# Mutations in a helical minibinder against a human MAM domain

The starting design is a 94-residue helical minibinder that rests two of its helices against the MAM domain of human MAM and LDL-receptor class A domain-containing protein 1.

Target sequence: SKCDFEANSCDWFEAISGDHFDWIRSSQSELSADFEHQAPPRDHSLNASQGHFMFILKKSSSLWQVAKLQSPTFSQTGPGCILSFWFYNYGLSVGAAELQLHMENSHDSTVIWRVLYNQGKQWLEATIQLGRLSQPFHLSLDKVSLGIYDGVSAIDDIRFENCTL

Starting design: SREEEEAEIARHLAHSAELLDKLEELIEEFASEESADEEADRKIELMQDIIRARLIALLDKAGGNEELRRTARELQSRLKRLAKAYEEAKRAHQ

Structure prediction before any mutation:
């Protein structure tokens, strides 16, 4: 399955709403002048300013806030399951993002991918071999605010390959 | 220009110092609690990783500017001391 965010968010949702540091589905062309600098100039799937992605919209300068983009719950995966997506994390003040695996039968989550700092002004592909997961699970993409945050963070083109979701 | 780039690097080093101030607060709070808090532990570890990565990158971007490099290295040393204090606090909770 694949989510390019063009029609909808494919049931991925912002789990910590109302804190002015949130994952929002948008395109560069839809943003007001106040916020356009917080988004990539073009999405990944269409390579266009009207293309859509999920990005971090910050309306507050509060230190250490977390924006959590949460996936639907999946029942299982097959042994060759690969998760891939494209991530944009740019700027000298840009903070970290972590992708966490939450198994329904565990209280703890597992960090399965992270970016700690500036990746340059570009989309980079992440590829994660999930392999076989035999219990229900969901994913969360957690982005951390560093206060004086002027960076750009976004995700596009989430794809599950060889999975029996 | 390089002059503008160096001014930007200096601003982000100052921001890194502010992050170290916050990290120190978190470690002190963690150390003052009677029992370990897994959420606090995770947050402290992540913040250390973030600051470490930033300082490595800023030190590299400082190039031949010795004042900026010195500042970055001083912040790296501060991070190492805070990391040691955090490890000591973790052992005290065991």
């Amino acid at each position: 399955s694949k989510c390019d965010f063009e029609a909808n968010s494919c049931d991925w949702f912002e789990a910590i709403s109302g804190d002015h540091f949130d994952w929002i589905r948008s395109s560069q062309s839809e943003l007001s002048a106040d916020f356009e600098h917080q988004a990539p100039p073009r999405d990944h799937s269409l390579n266009a300013s009207q293309g859509h992605f999920m990005f971090i919209l910050k309306k507050s300068s509060s230190l250490w806030q977390v924006a959590k983009l949460q996936s639907p719950t999946f029942s299982q995966t097959g042994p060759g399951c690969i998760l891939s997506f494209w991530f944009y994390n740019y700027g000298l003040s840009v903070g970290a993002a972590e992708l966490q695996l939450h198994m329904e039968n565990s209280h703890d989550s597992t960090v399965i991918w992270r970016v700690l700092y500036n990746q340059g002004k570009q989309w980079l592909e992440a590829t994660i071999q999930l392999g076989r997961l035999s219990q229900p699970f969901h994913l969360s993409l957690d982005k951390v605010s560093l206060g004086i945050y002027d960076g750009v963070s976004a995700i596009d083109d989430i794809r599950f390959e060889n999975c029996t979701l | 220009s390089r002059e503008e780039e160096e001014a930007e690097i200096a601003r982000h080093l100052a921001h890194s110092a502010e992050l170290l101030d916050k990290l120190e607060e978190l470690i002190e709070e963690f150390a003052s609690e009677e029992s370990a808090d897994e959420e606090a532990d995770r947050k402290i570890e992540l913040m250390q990783d973030i600051i470490r990565a930033r300082l490595i990158a800023l030190l590299d971007k400082a190039g031949g500017n010795e004042e900026l490099r010195r500042t970055a290295r001083e912040l790296q040393s501060r991070l190492k001391r805070l990391a040691k204090a955090y490890e000591e606090a973790k052992r005290a909770h065991q």

Binder helix 1 follows the target's loops, with His12 hydrogen-bonded to target Ser93 and His15 to the backbone of target Leu146. Helix 2 lays Leu46, Met47 and Ile50 over a largely hydrophobic target surface that includes Trp64, Ala96 and Leu146. Alongside, binder Arg42 and Asp49 form salt bridges with target Glu98 and Arg114, respectively. All structures and binding effects here are predicted by modelling, not measured by experiment.

Each trial is compared with the working design, meaning the best variant so far, initially the starting design.

## Trial 1: D49E

D49E probably reduces predicted binding and is not kept. On binder helix 2, both Asp49 and the longer Glu49 pair with target Arg114 and touch target Leu116. Elsewhere, binder Glu8 leaves target Leu92 and lies near the like-charged target Asp150, which gains a salt bridge to binder Arg11. The local contacts do not explain the likely loss.

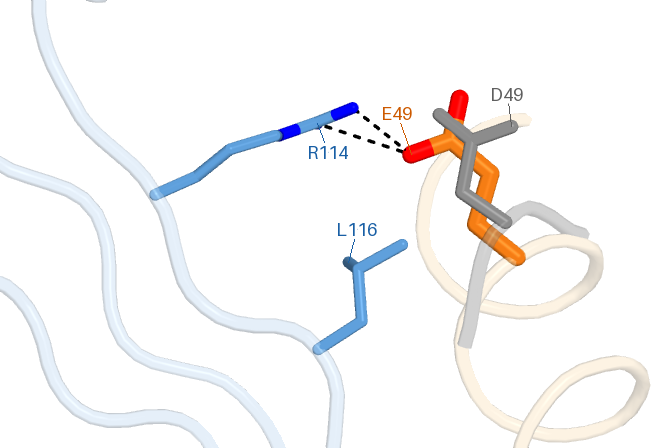
D49E beside target Arg114 and Leu116, with the old side chain in gray, the new one in orange and target residues in blue. Here and below, any dashes link polar atoms that lie close in one sampled model; the text follows the consensus of the predictions, so the two can differ.

## Trial 2: E33G+E38K

With E33G+E38K, predicted binding is unchanged. Binder loop position 33 has no lasting contact with the target as either residue. On helix 2, replacing Glu38 removes a negative charge near target Asp108, but Lys38 finds no consistent partner here. Neither mutation is kept.

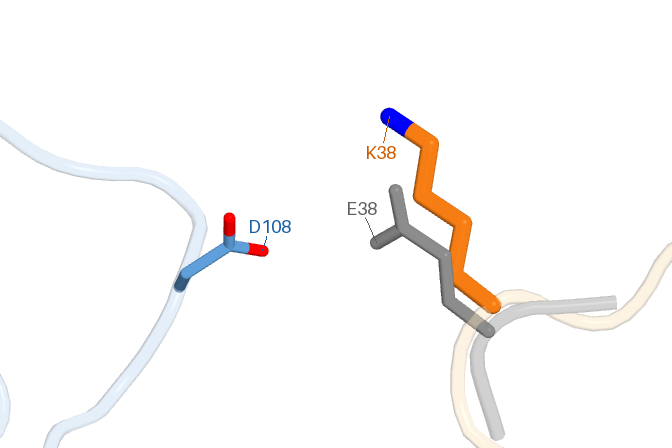
E38K with target Asp108.

## Trial 3: K22Y

K22Y leaves predicted binding about the same. Binder Lys22, on helix 1, rests against target Leu63, and the tyrosine also reaches target Trp64. Binder His15 meanwhile loses its hydrogen bond to the target backbone, which may offset the added aromatic contact. Lys22 stays.

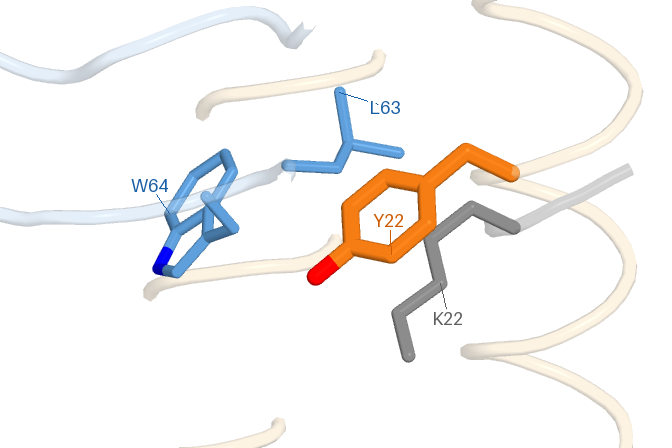
K22Y next to target Leu63 and Trp64.

## Trial 4: E8R+A83I

Predicted binding is reduced by E8R+A83I, and the pair is dropped. On binder helix 1, Arg8 touches target Leu92 as Glu8 does, while position 83 on helix 3 stays outside the interface. Binder His15 switches its hydrogen bond from target Leu146 to Ser93, and binder Met47 loses target Trp64. These shifts may underlie the loss, but cannot be assigned to either mutation.

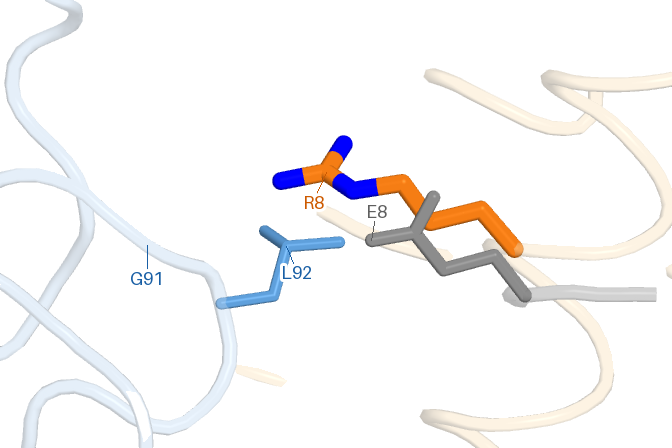
E8R near target Gly91 and Leu92.

## Trial 5: R42H

R42H improves predicted binding. On binder helix 2, the salt bridge from Arg42 to target Glu98 gives way to a hydrogen bond from His42 to the same strand residue. Binder Leu19 and Ile50 gain contacts with target Leu63 and Trp64, respectively. The shorter histidine may satisfy the carboxylate while letting the hydrophobic surfaces settle together. R42H enters the working design.

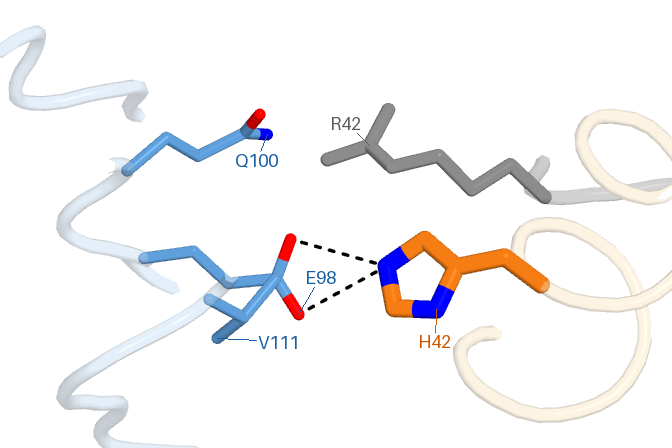
R42H with target Glu98, Gln100 and Val111.

## Trial 6: A53Y

After A53Y, predicted binding is unchanged. Binder Ala53, on helix 2, only grazes target Tyr117, whereas tyrosine lies against both Leu116 and Tyr117. Helix 1 contacts also shift, and binder Leu19 loses target Leu63. The larger side chain brings no net benefit and is not adopted.

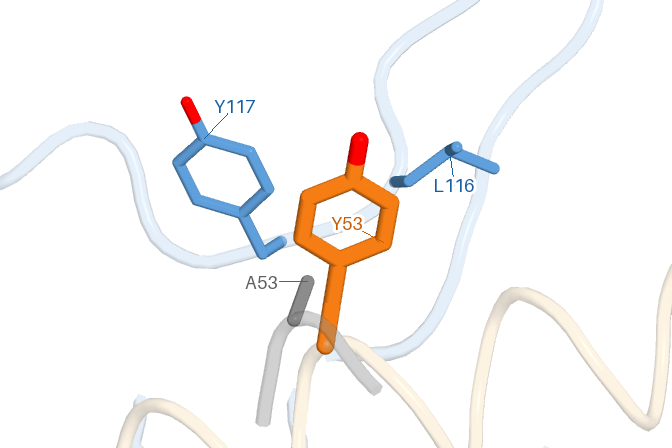
A53Y beside target Leu116 and Tyr117.

## Trial 7: E8W

E8W reduces predicted binding. Binder Glu8 sits against target Leu92, but the bulky tryptophan merely brushes target Leu92, Tyr117 and Asn118. Binder His12 moves its hydrogen bond from target Ser93 to the Leu92 backbone, and His15 moves its own from target Leu146 to Ser93. This suggests a less favorable seating of helix 1. Glu8 is retained.

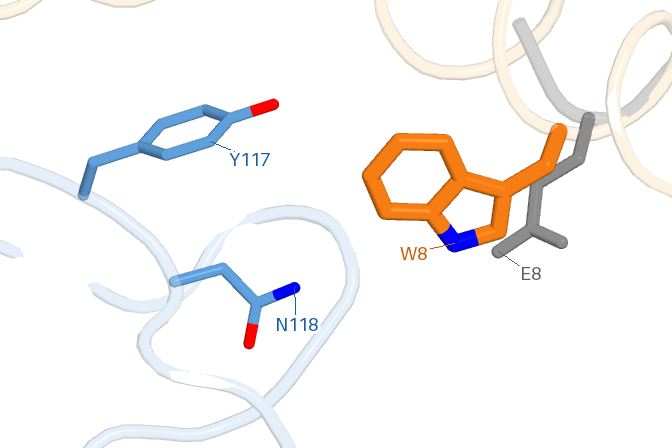
E8W near target Tyr117 and Asn118, with the old binder superimposed on the new pose.

## Trial 8: L19V+E38K

Predicted binding is greatly improved by L19V+E38K. On binder helix 1, Leu19 touches target Leu63, Trp64 and Leu146, whereas the smaller Val19 meets only Leu146. Binder Lys38 replaces a like-charge approach to target Asp108 with a salt bridge. Binder Leu46 and Met47 also gain target Val144 and Leu146, respectively.

Better charge matching and a closer fit of helix 2 may both contribute. Neither mutation is tested alone, and E38K gives no gain alongside E33G in trial 2, so the credit belongs to the pair. Both are carried forward.

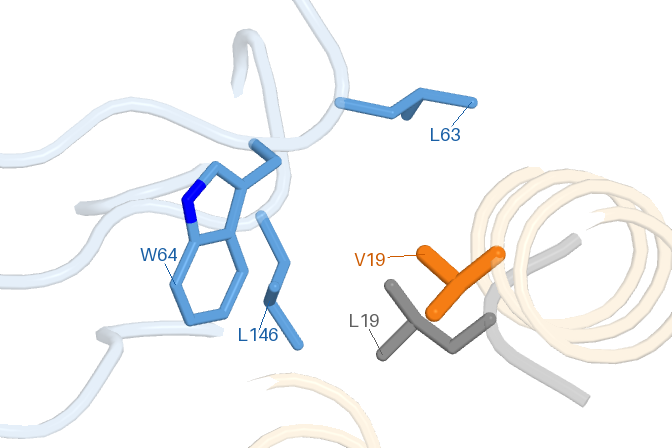
L19V with target Leu63, Trp64 and Leu146.

## Trial 9: A53Y

On the updated working design, A53Y again leaves predicted binding unchanged. Binder Ala53 already contacts target Tyr117. Tyrosine adds target Leu116, but binder Arg54 loses its contact with Tyr117, so one interaction may simply replace another. Alanine stays.

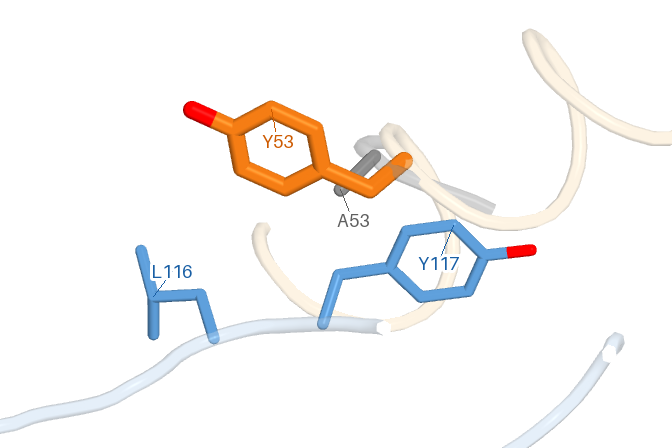
A53Y against target Leu116 and Tyr117.

## Trial 10: D37N

D37N has no appreciable effect on predicted binding and is not kept. Neither aspartate nor its neutral amide counterpart engages the target from this binder loop. A few contacts shift elsewhere, but the charge at this position appears to matter little.

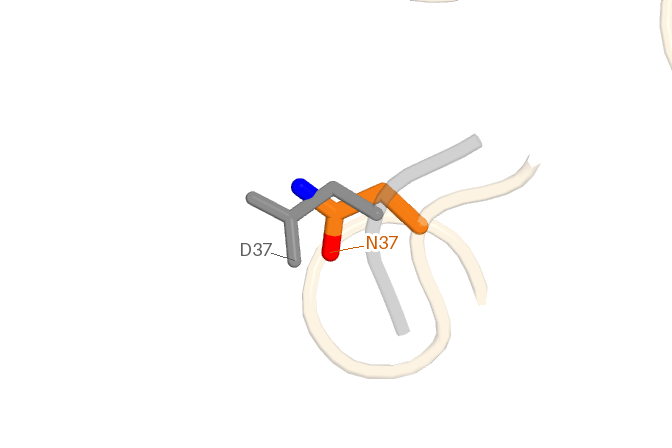
D37N, with no target residue close enough to be drawn.

## Trial 11: E8R+H15N

With E8R+H15N, predicted binding is reduced. Binder Arg8 keeps the contact with target Leu92 and adds a salt bridge to target Asp150. Binder His15 touches target Leu63, Gly147 and Tyr149 and bonds to the Leu146 backbone; the smaller Asn15 touches Gly147 and Ile148 and bonds to the Ile148 backbone instead.

On helix 2, Leu46 and Arg54 lose target Val144 and Tyr117, respectively. The new salt bridge apparently does not make up for the rearrangement, and both mutations are set aside.

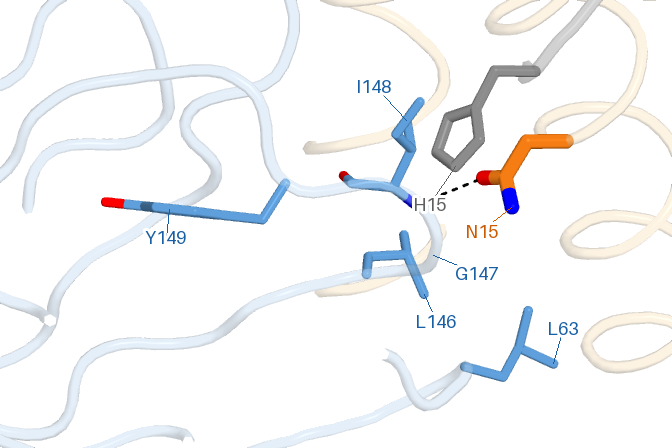
H15N among target Leu63, Leu146, Gly147, Ile148 and Tyr149.

## Trial 12: K38R

Predicted binding is unchanged by K38R. Binder Arg38 preserves the salt bridge to target Asp108, lies against that residue and adds a hydrogen bond to the backbone of target Ser109. Either positive side chain seems adequate, perhaps because extra polar contacts must compete with water. The working design keeps lysine.

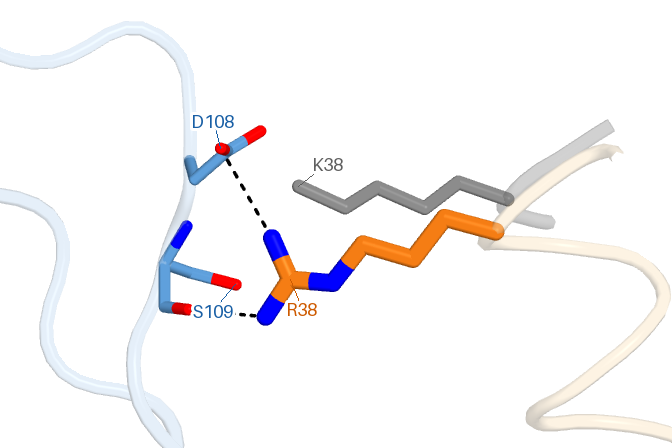
K38R with target Asp108 and Ser109.

## Trial 13: D41E

D41E slightly improves predicted binding and joins the working design. Neither residue at this position on binder helix 2 makes a lasting contact with the target, so the interface does not explain the gain. Glutamate generally suits a helix better than aspartate and might steady this segment.

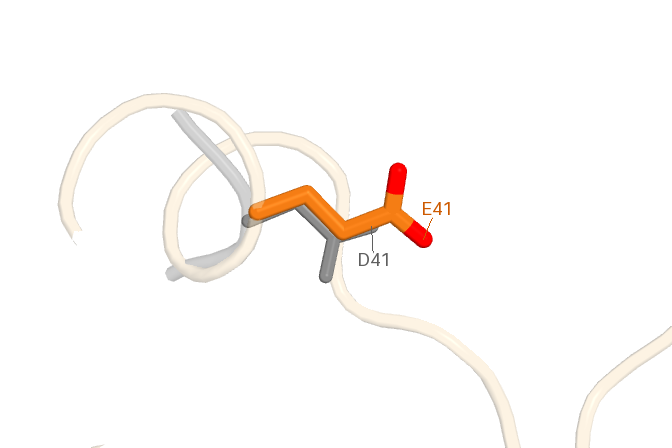
D41E, with no target residue near enough to appear.

## Trial 14: K22H

K22H leaves predicted binding essentially unchanged. Binder Lys22 now only skims target Leu63, and histidine makes fuller contact with it. As with tyrosine earlier, a ring at this position brings no advantage, and the mutation is not retained.

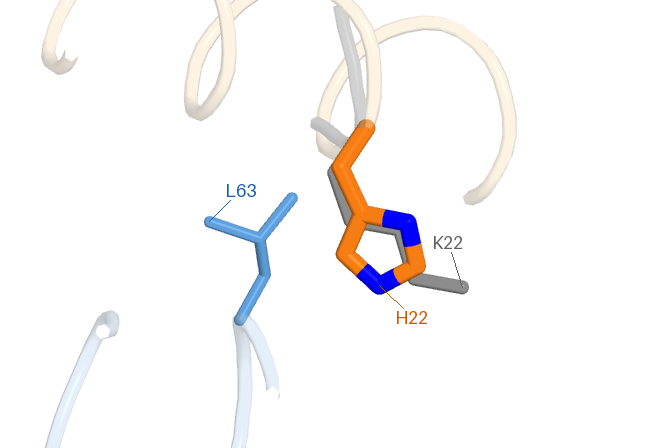
K22H beside target Leu63.

## Trial 15: H42R+M47W

H42R+M47W greatly reduces predicted binding. Binder Arg42 restores the salt bridge to target Glu98 in place of the histidine's hydrogen bond. Binder Trp47 contacts target Trp64 and Leu146, as methionine does, while binder His15 loses target Leu63 and Gly147.

Reversing the favorable R42H plausibly accounts for some of the loss. A rigid indole may also fit less well than flexible methionine, although M47W is not tested alone. Neither mutation is kept.

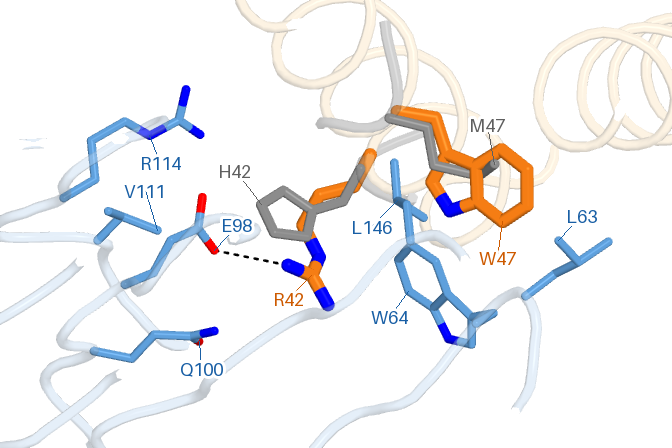
H42R+M47W with surrounding target residues, including Trp64, Glu98 and Leu146.

## Trial 16: H15N+S77A

Following H15N+S77A, predicted binding is unchanged, as is the working design. Binder Asn15 again moves the backbone hydrogen bond from target Leu146 to Ile148, this time retaining contact with target Tyr149. Position 77, on binder helix 3, stays out of the interface. Unless S77A compensates for it, asparagine seems tolerated, which makes E8R the likelier liability in trial 11.

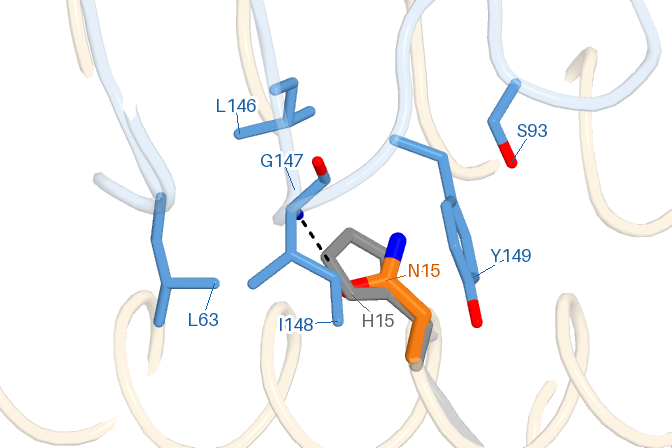
H15N with target Leu63, Ser93 and the loop from Leu146 to Tyr149.

## Trial 17: D49V+A57F

Predicted binding is reduced with D49V+A57F, both on binder helix 2. Val49 still touches target Leu116 but cannot form the aspartate's salt bridge to target Arg114. Phe57 keeps the alanine's contact with target Tyr117 and adds target Leu92. The lost charge pair is a plausible cause, though the added bulk may contribute. Both mutations are discarded.

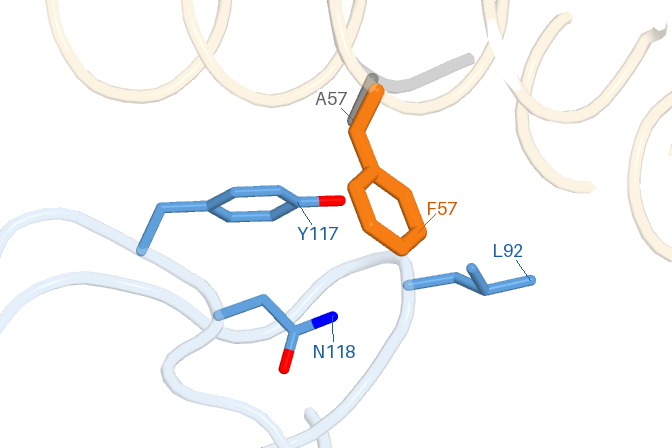
A57F near target Leu92, Tyr117 and Asn118.

## Trial 18: H12Y

H12Y reduces predicted binding. Binder His12 touches target Leu92 and Tyr149 and hydrogen-bonds to Ser93. Tyrosine lies against Leu92 and Ser93 without that bond, and binder His15 loses target Gly147 and Tyr149. The compact imidazole appears to position a polar atom where the longer phenol cannot. His12 is retained.

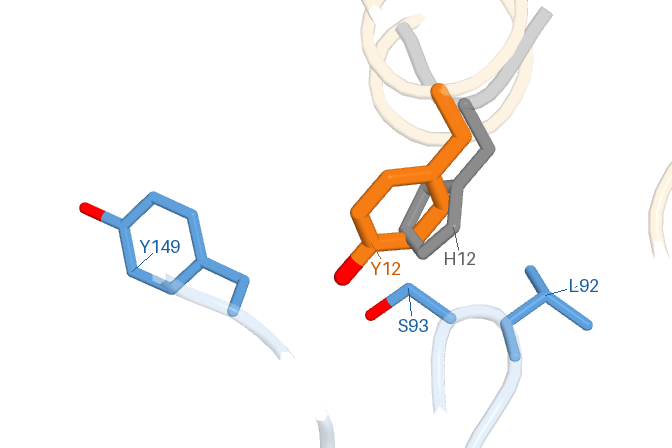
H12Y with target Leu92, Ser93 and Tyr149.

## The final design: L19V+E38K+D41E+R42H

The best variant of the series carries L19V+E38K+D41E+R42H. Its predicted binding is greatly improved over the starting design, and its interface is modelled with confidence.

Final sequence: SREEEEAEIARHLAHSAEVLDKLEELIEEFASEESADKEAEHKIELMQDIIRARLIALLDKAGGNEELRRTARELQSRLKRLAKAYEEAKRAHQ

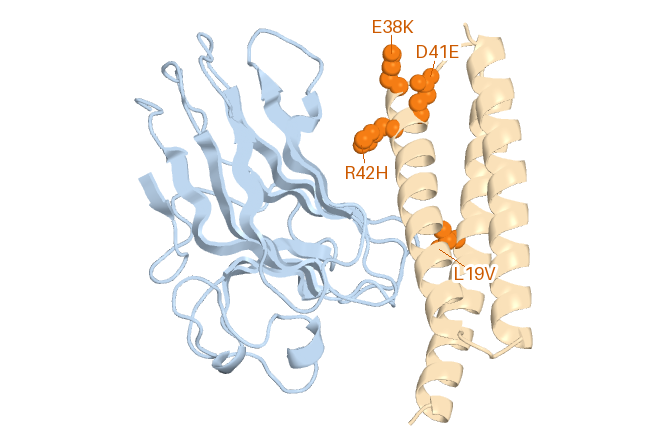
The whole final complex, with the target in pale blue, the binder in pale orange and side chains that differ from the start as orange spheres.

## What the predictions favor against this target

The predictions favor a center of moderately sized hydrophobic side chains: binder Val19, Leu46, Met47 and Ile50 cover target Trp64, Ala96, Val144 and Leu146. Farther along helix 2, Ala53 and Ala57 suffice against target Tyr117, while Leu58 and Lys61 meet target Leu92.

Around this center, they favor well-matched polar groups: binder His12 for target Ser93, His42 rather than arginine for target Glu98, and Asp49, probably in preference to glutamate, for target Arg114. Binder position 15 bonds to the target's loop backbone as either histidine or asparagine. Lysine and arginine serve equally at binder position 38, near target Asp108, although that salt bridge is not among the final model's persistent contacts. Binder Glu41 adds a slight predicted benefit without engaging the target.

The predictions give no support to adding bulk. Rings at binder positions 22 and 53 add contact without benefit, and variants with Arg8, Trp8 or Tyr12 fare worse, as do the pairs containing Trp47 or Phe57. Arg8, too, is tested only in pairs. The modelled preference is for compact side chains that preserve the polar partnerships and let both helices lie against the target.